The surface this binder covers is a stretch of β-strands, where aromatic side chains lie among lysine and arginine, bordered by loops bearing leucine and isoleucine. It belongs to a secretion system C-terminal sorting domain-containing protein from Bacteroidota.

The target sequence is: MNLNKAIFLVALLTVAHFSYGQFREEGFGHNSPDLIKQVQVYPNPAIEFLSLKFETPQARKVRLTVYNILGNTLEVETEIVDEHEIKLKVKELATGYYFVSVRDEQAGLRGTYKFLKR

The binder, a nanobody of 125 residues, starts as: DVQLVESGGGLVQPGGSLRLSCAASGFTFIGSLMGWFRQAPGKEREFIGAIVVAIGETYYAVSEKGRFTISRDNSKNTLYLQMNSLRPEDTAVYYCAAATRFDYWVYDPESYDYWGQGTLVTVSS

This is the structural model for those sequences.
Amino acid sequence: MNLNKAIFLVALLTVAHFSYGQFREEGFGHNSPDLIKQVQVYPNPAIEFLSLKFETPQARKVRLTVYNILGNTLEVETEIVDEHEIKLKVKELATGYYFVSVRDEQAGLRGTYKFLKR
Amino acid sequence: DVQLVESGGGLVQPGGSLRLSCAASGFTFIGSLMGWFRQAPGKEREFIGAIVVAIGETYYAVSEKGRFTISRDNSKNTLYLQMNSLRPEDTAVYYCAAATRFDYWVYDPESYDYWGQGTLVTVSS
Repeated sequence: MNLNKAIFLVALLTVAHFSYGQFREEGFGHNSPDLIKQVQVYPNPAIEFLSLKFETPQARKVRLTVYNILGNTLEVETEIVDEHEIKLKVKELATGYYFVSVRDEQAGLRGTYKFLKR
Repeated sequence: DVQLVESGGGLVQPGGSLRLSCAASGFTFIGSLMGWFRQAPGKEREFIGAIVVAIGETYYAVSEKGRFTISRDNSKNTLYLQMNSLRPEDTAVYYCAAATRFDYWVYDPESYDYWGQGTLVTVSS
């Protein structure tokens, strides 16, 4: 959610005719690339499953992409547990590091998480 | 021994463009998160953006509003920052940084294990 823009003092001359550095602290903090903290990814290391747990009911709205350490896309079966949780079935992946990319384009949220498969 | 070496800084007029490079060695580049930060005199170090090198996924501070673009060349282990429409307030020392463990505060300097020495960018008439 974007914060409503701060007040524009469009035509007042006192402090500045073009007075705004158009940066707002609240917009910066709200629109930071901080999706990562809103998604819990566990267990790490993973053996059979990797769970992604969302604070909001996003499970049916996100797209997941799994990559190996070289950046190649892998097909990994998923299971939607409920509105807040998706499980990746990672049992058949070789032991090693992987990434899972999570995107909710409608909400403008995204993140990428590195996990170890054991 | 990890090394990050920034280059491409210099003096540029307002409205101009610069491309910064960060040559990386001593760690597995493709497995890293790479970031750009800057620090103006008397200010705290400011996050600009980051890239997950293996997949090319980028994250930017809202304040940049599309003026800056992060990219990389995996064959050269090099990170880039393209800066357009430069303003005097962009004057700062620009640092590249690398994280090899994914403790995910991309904007937080403490998430980055390794830092370059910085390159000075001056935007002035």

Nothing here is measured in a lab: the structures and outcomes are all computed predictions. Residues are numbered sequentially along each chain, without an antibody numbering scheme.

Of the nanobody's three binding loops, CDR2 initially lies against the target's Tyr67, Phe99 and Thr112, and its Glu57 forms salt bridges with target Arg103 and Arg110. CDR1 and CDR3 both reach target Lys114. Each variant is made from, and compared with, the best design so far, called the template.

Can you tell me, please, whether binding gets worse or better with Ile55→Asp? Worse, the model predicts. In CDR2, Ile55 rests against the target's Tyr67, whereas the variant cannot be placed on the target with confidence. A small, charged side chain is probably a poor substitute for a hydrophobic one beside that ring. The template keeps Ile55.

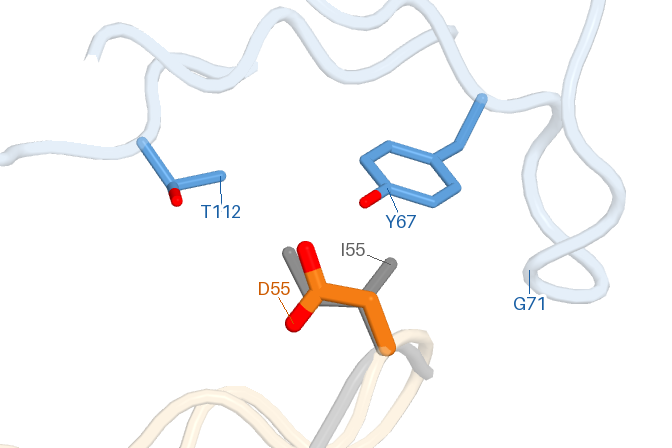
Ile55→Asp is laid onto the earlier pose near target Tyr67, Gly71 and Thr112, with the old side chain gray, the new one orange and target residues blue. Each close-up shows one of several predicted models, with close polar atoms joined by dashes; a bond that most other predictions lack is treated as absent in the text.

Please excuse the basic question, but what does Trp105→Phe do to affinity? It leaves predicted affinity about where it was. This CDR3 tryptophan only grazes target Lys37, and phenylalanine finds no lasting partner, so there seems little to lose. The binder shifts, bringing its Phe102 against target Asn44 and breaking the salt bridge from its Glu57 to target Arg103. The template is unchanged.

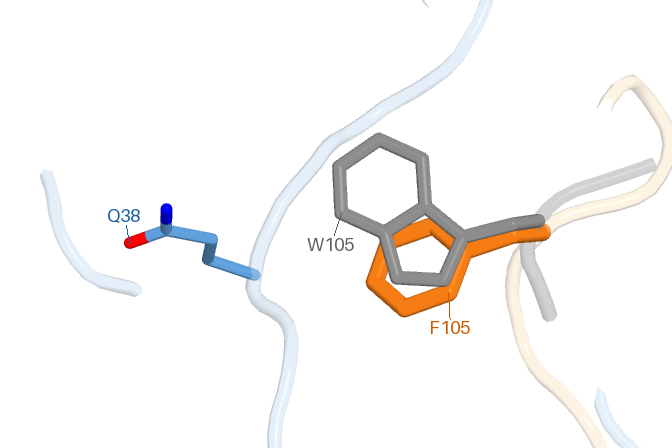
Trp105→Phe is shown near target Gln38, with the old binder laid onto the new pose.

Hypothetically, would Gly31→Glu make this nanobody worse at binding or better? Neither, by the model's estimate. Gly31, in CDR1, makes a backbone hydrogen bond to target Lys114. Glutamate keeps it and, in a shifted pose, leans on target Ile69. The added packing may be offset by the cost of putting a charge beside a hydrophobic residue. Glycine stays.

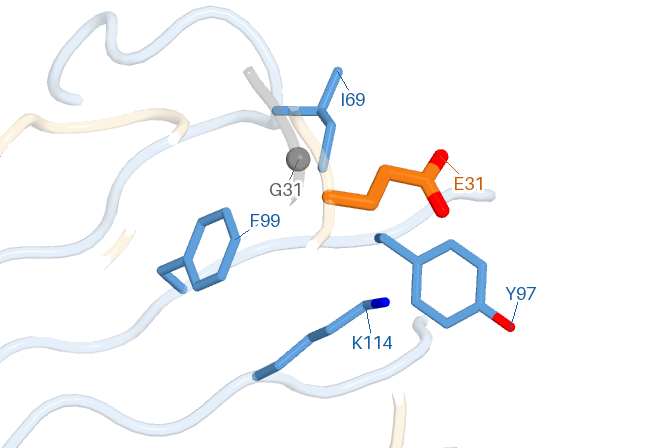
Gly31→Glu is shown with target Ile69, Tyr97, Phe99 and Lys114.

Can you tell me whether binding gets worse or better with Gly31→Asp? Worse, according to the prediction. No reliable pose emerges, so the fate of the backbone bond to target Lys114 is unknown. Aspartate is one carbon shorter than glutamate, and may bring the same charge with less packing to pay for it. It is not kept.

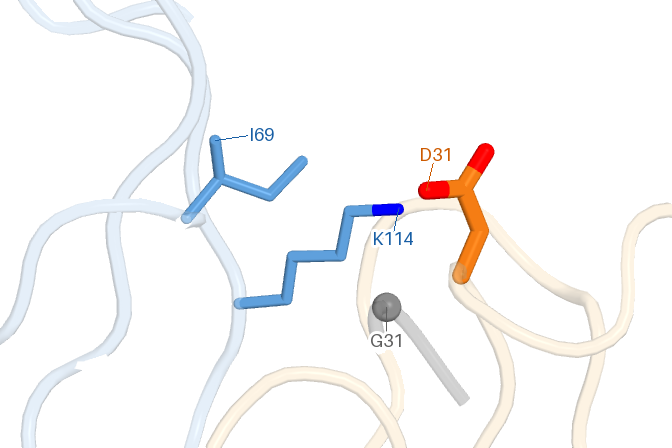
Gly31→Asp is shown with target Ile69 and Lys114.

What does Ile30→Phe do to affinity for the target? It reduces predicted affinity. Ile30, also in CDR1, only brushes target Ile69, and with phenylalanine the model settles on no convincing complex. The rigid ring may fit poorly, though the contacts cannot establish that. Isoleucine stays.

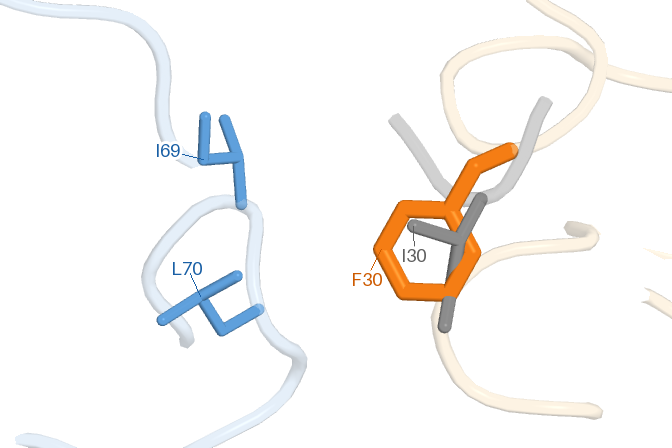
Ile30→Phe is shown with target Ile69 and Leu70.

Would Ala54→Asn make this nanobody worse at binding or better? Worse, the model expects. The methyl group of Ala54, in CDR2, sits against target Phe99, and the variant has no trustworthy pose. Asparagine is plausibly too large or too polar for this spot, and the template retains alanine.

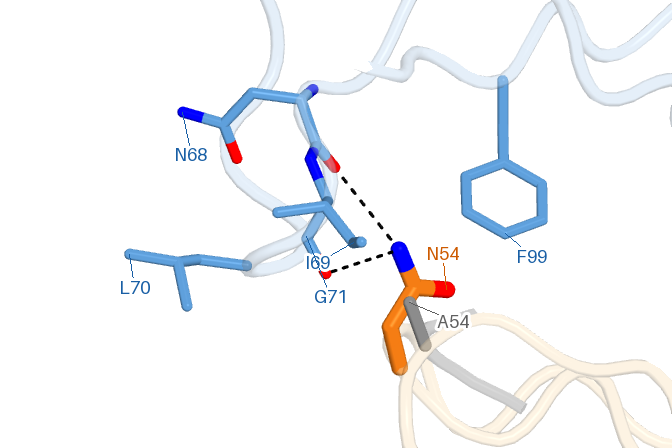
Ala54→Asn is shown with target Asn68, Ile69, Leu70, Gly71 and Phe99.

Can you tell me, please, whether binding gets worse or better with Gly31→Leu? Far better, the model predicts. Leucine preserves the backbone bond to target Lys114 and nestles against target Ile69 and Tyr97. As the pose shifts, binder Ala54 also reaches Ile69, and binder Thr100 gains a backbone hydrogen bond to Lys114. Leucine appears to cover a hydrophobic patch that glycine leaves bare, without the charge of glutamate or aspartate. This variant becomes the template.

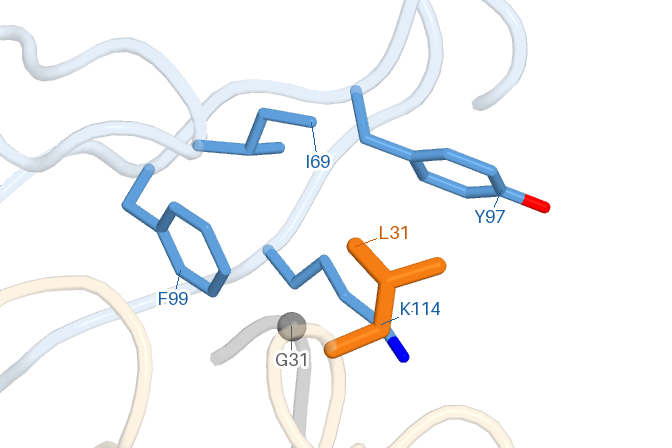
Gly31→Leu is shown with target Ile69, Tyr97, Phe99 and Lys114.

Excuse the basic question, but what does Thr58→Tyr/Phe102→Glu do to affinity? Reduces it, in the model. Position 58, in CDR2, keeps its backbone hydrogen bond to target Arg110. In CDR3, Phe102 presses against target Phe99 and Lys114, whereas glutamate only skims target Asn44, Tyr97 and Lys114. The binder also moves, and its Glu57 loses target Arg103. Lost aromatic packing is a likely cause, but neither replacement is tested alone. Neither is kept.

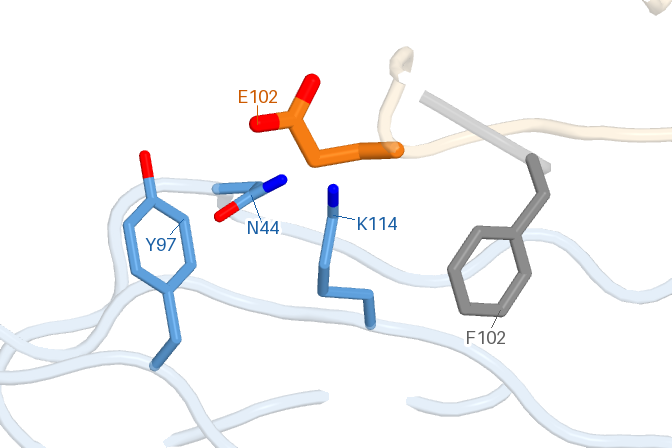
Phe102→Glu is shown with target Asn44, Tyr97 and Lys114, the old binder laid onto the new pose.

Hypothetically, would Leu31→Tyr/Arg101→Gly make binding worse or better? Worse, as computed. Tyrosine retains leucine's contacts with target Ile69, Tyr97 and Lys114. In CDR3, Arg101 hardly reaches Lys114, while glycine makes a backbone hydrogen bond to it. These contacts do not explain the decline, which could reflect the bulkier ring, a floppier loop or both. The template stands.

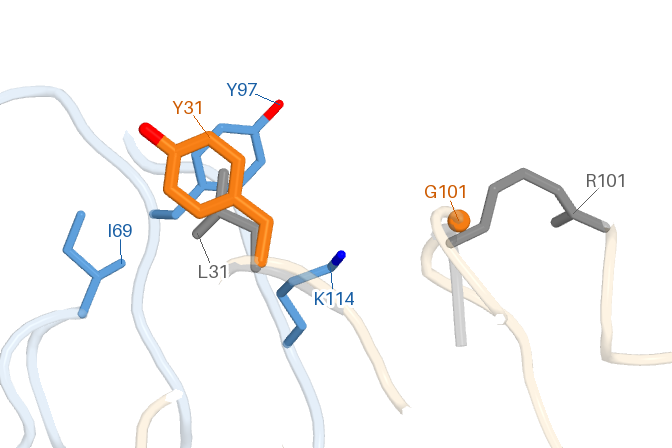
Leu31→Tyr/Arg101→Gly is shown with target Ile69, Tyr97 and Lys114, the old binder laid onto the new pose.

Does binding get worse or better with Tyr104→Trp? Better, by prediction. In the current template, this CDR3 tyrosine has no consistent contact with the target. Tryptophan lies against target Phe99 and Lys114 and hydrogen-bonds to the backbone of target Thr112. Its broad ring system, which carries an NH donor, seems suited to a strand surface offering both packing and a backbone partner. Trp104 joins the template.

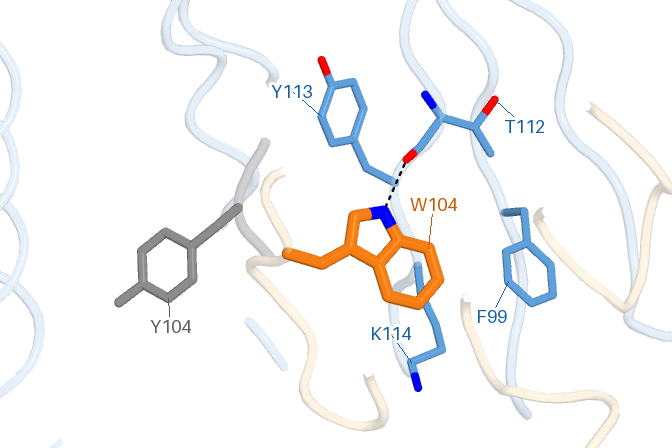
Tyr104→Trp is shown with target Phe99, Thr112, Tyr113 and Lys114.

What does Trp105→Asp/Val106→Pro do to affinity? It raises predicted affinity. In the template's CDR3, Trp105 makes only glancing contact with target Arg24, Ile36 and Gln38, as does Val106 with target Leu35. Both new residues settle against Leu35. A smaller side chain may let the two loops approach, and proline may stiffen CDR3, but the credit cannot be divided. Both replacements are carried forward.

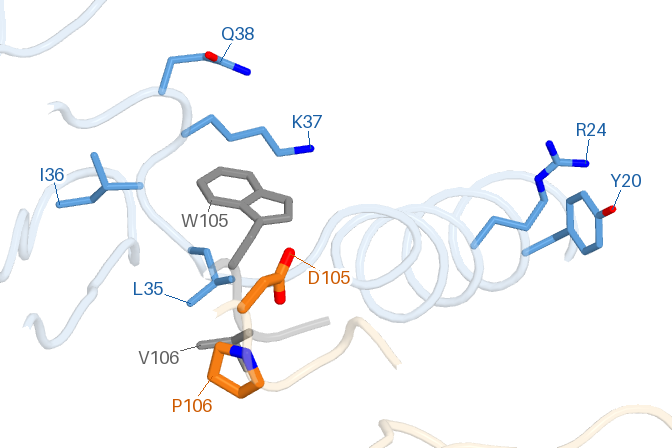
Trp105→Asp/Val106→Pro is shown with target residues including Arg24, Leu35, Ile36 and Gln38.

Would Asp105→Asn make this nanobody worse at binding or better? Neither, the model suggests. Aspartate rests on target Leu35, while the similarly sized asparagine just brushes target Ser32 and Leu35. Elsewhere, binder Ile30 loses contact with target Ile69. The negative charge therefore seems inessential, though the template keeps Asp105.

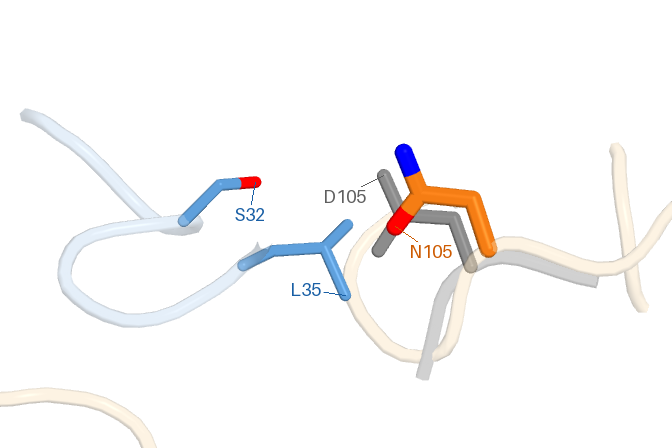
Asp105→Asn is shown with target Ser32 and Leu35.

Can you tell me whether binding gets worse or better with Leu31→Trp? Far worse, the model predicts. Leucine now lies against target Tyr97 and bonds through its backbone to target Lys114. Tryptophan keeps both and adds target Ile69 and Phe99. The pose shifts, with binder Glu57 packing against target Arg110 and binder Arg101 gaining a backbone bond to Lys114, while binder Ala54 loses Ile69. The added contacts alone would not suggest this outcome, so perhaps the large ring pushes the binder out of a better fit. Leucine stays.

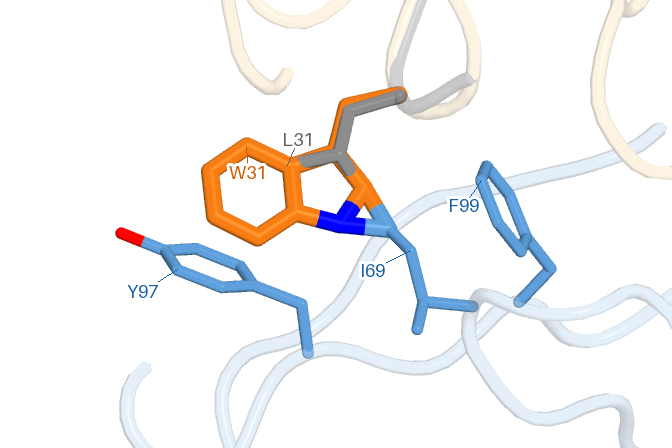
Leu31→Trp is shown with target Ile69, Tyr97 and Phe99, the old binder laid onto the new pose.

Please excuse the question, but what does Leu31→Gly do to affinity? It sharply reduces predicted affinity. The backbone bond to target Lys114 survives, but the packing against target Tyr97 disappears. Binder Ala54 loses target Ile69 and binder Thr100 loses its bond to Lys114, although binder Ile30 picks up target Leu70. Even with CDR3 remodelled, leucine appears to support contacts beyond its own, and it remains in the template.

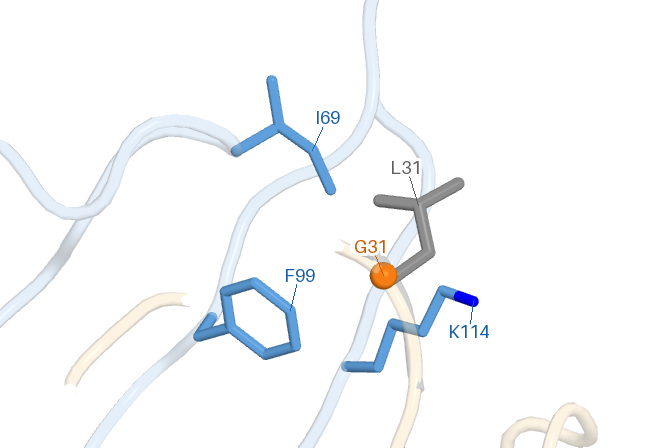
Leu31→Gly is shown with target Ile69, Phe99 and Lys114, the old binder laid onto the new pose.

Hypothetically, would Val52→Ile make binding worse or better? Neither, as modelled. Both side chains sit against target Phe99 and Thr112 from CDR2, and elsewhere binder Ile30 slips away from target Ile69. The extra carbon seems tolerated without finding a new partner, so valine stays.

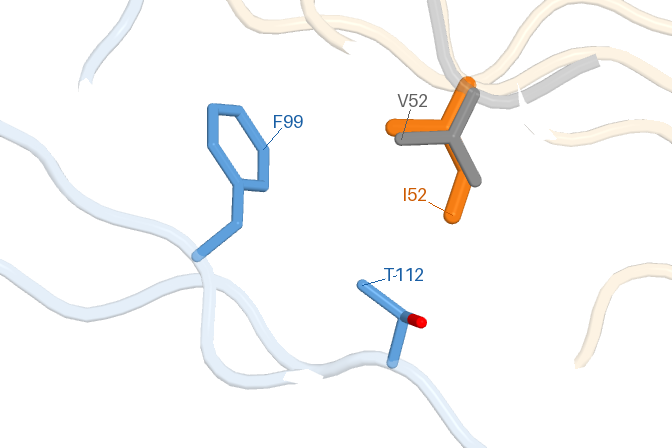
Val52→Ile is shown with target Phe99 and Thr112.

The best design of the series carries Gly31→Leu/Tyr104→Trp/Trp105→Asp/Val106→Pro. Its interface is modelled with confidence, and it is predicted to bind far better than the starting design.

Its sequence is: DVQLVESGGGLVQPGGSLRLSCAASGFTFILSLMGWFRQAPGKEREFIGAIVVAIGETYYAVSEKGRFTISRDNSKNTLYLQMNSLRPEDTAVYYCAAATRFDWDPYDPESYDYWGQGTLVTVSS

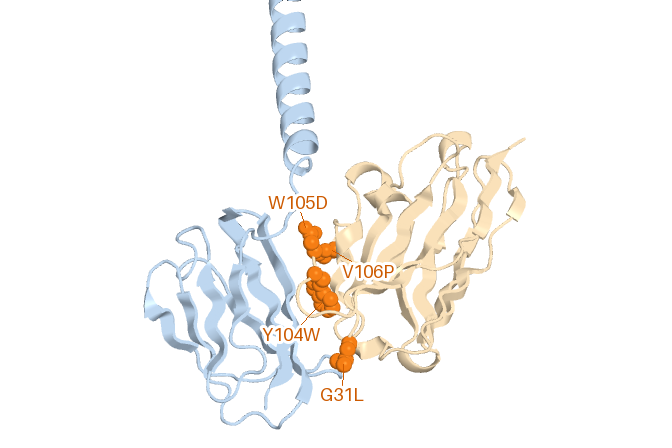
The whole final complex has the target in pale blue and the binder in pale orange, with side chains that differ from the start as orange spheres.

What, then, does this target want from a binder? The predictions favor well-fitted hydrophobic cover for its Tyr67, Ile69, Tyr97 and Phe99. On the binder, that means leucine at 31, valine or isoleucine at 52, a small alanine at 54 and isoleucine at 55. In CDR3 they favor tryptophan at 104, which both packs and hydrogen-bonds, and probably an aromatic ring at 102. Aspartate or asparagine at 105, together with proline at 106, suits the loop around target Leu35.

Polar contacts frame this packing in the modelled complex. Binder Glu57, never itself varied, pairs with target Arg103 and Arg110. Backbone hydrogen bonds join binder positions 31 and 100 to target Lys114, and position 58 to Arg110.

The predictions disfavor aspartate at binder positions 31 and 55, asparagine at 54 and phenylalanine at 30. Most strongly, they disfavor either extreme of size at 31, where glycine seems to cover too little and tryptophan to demand too much room.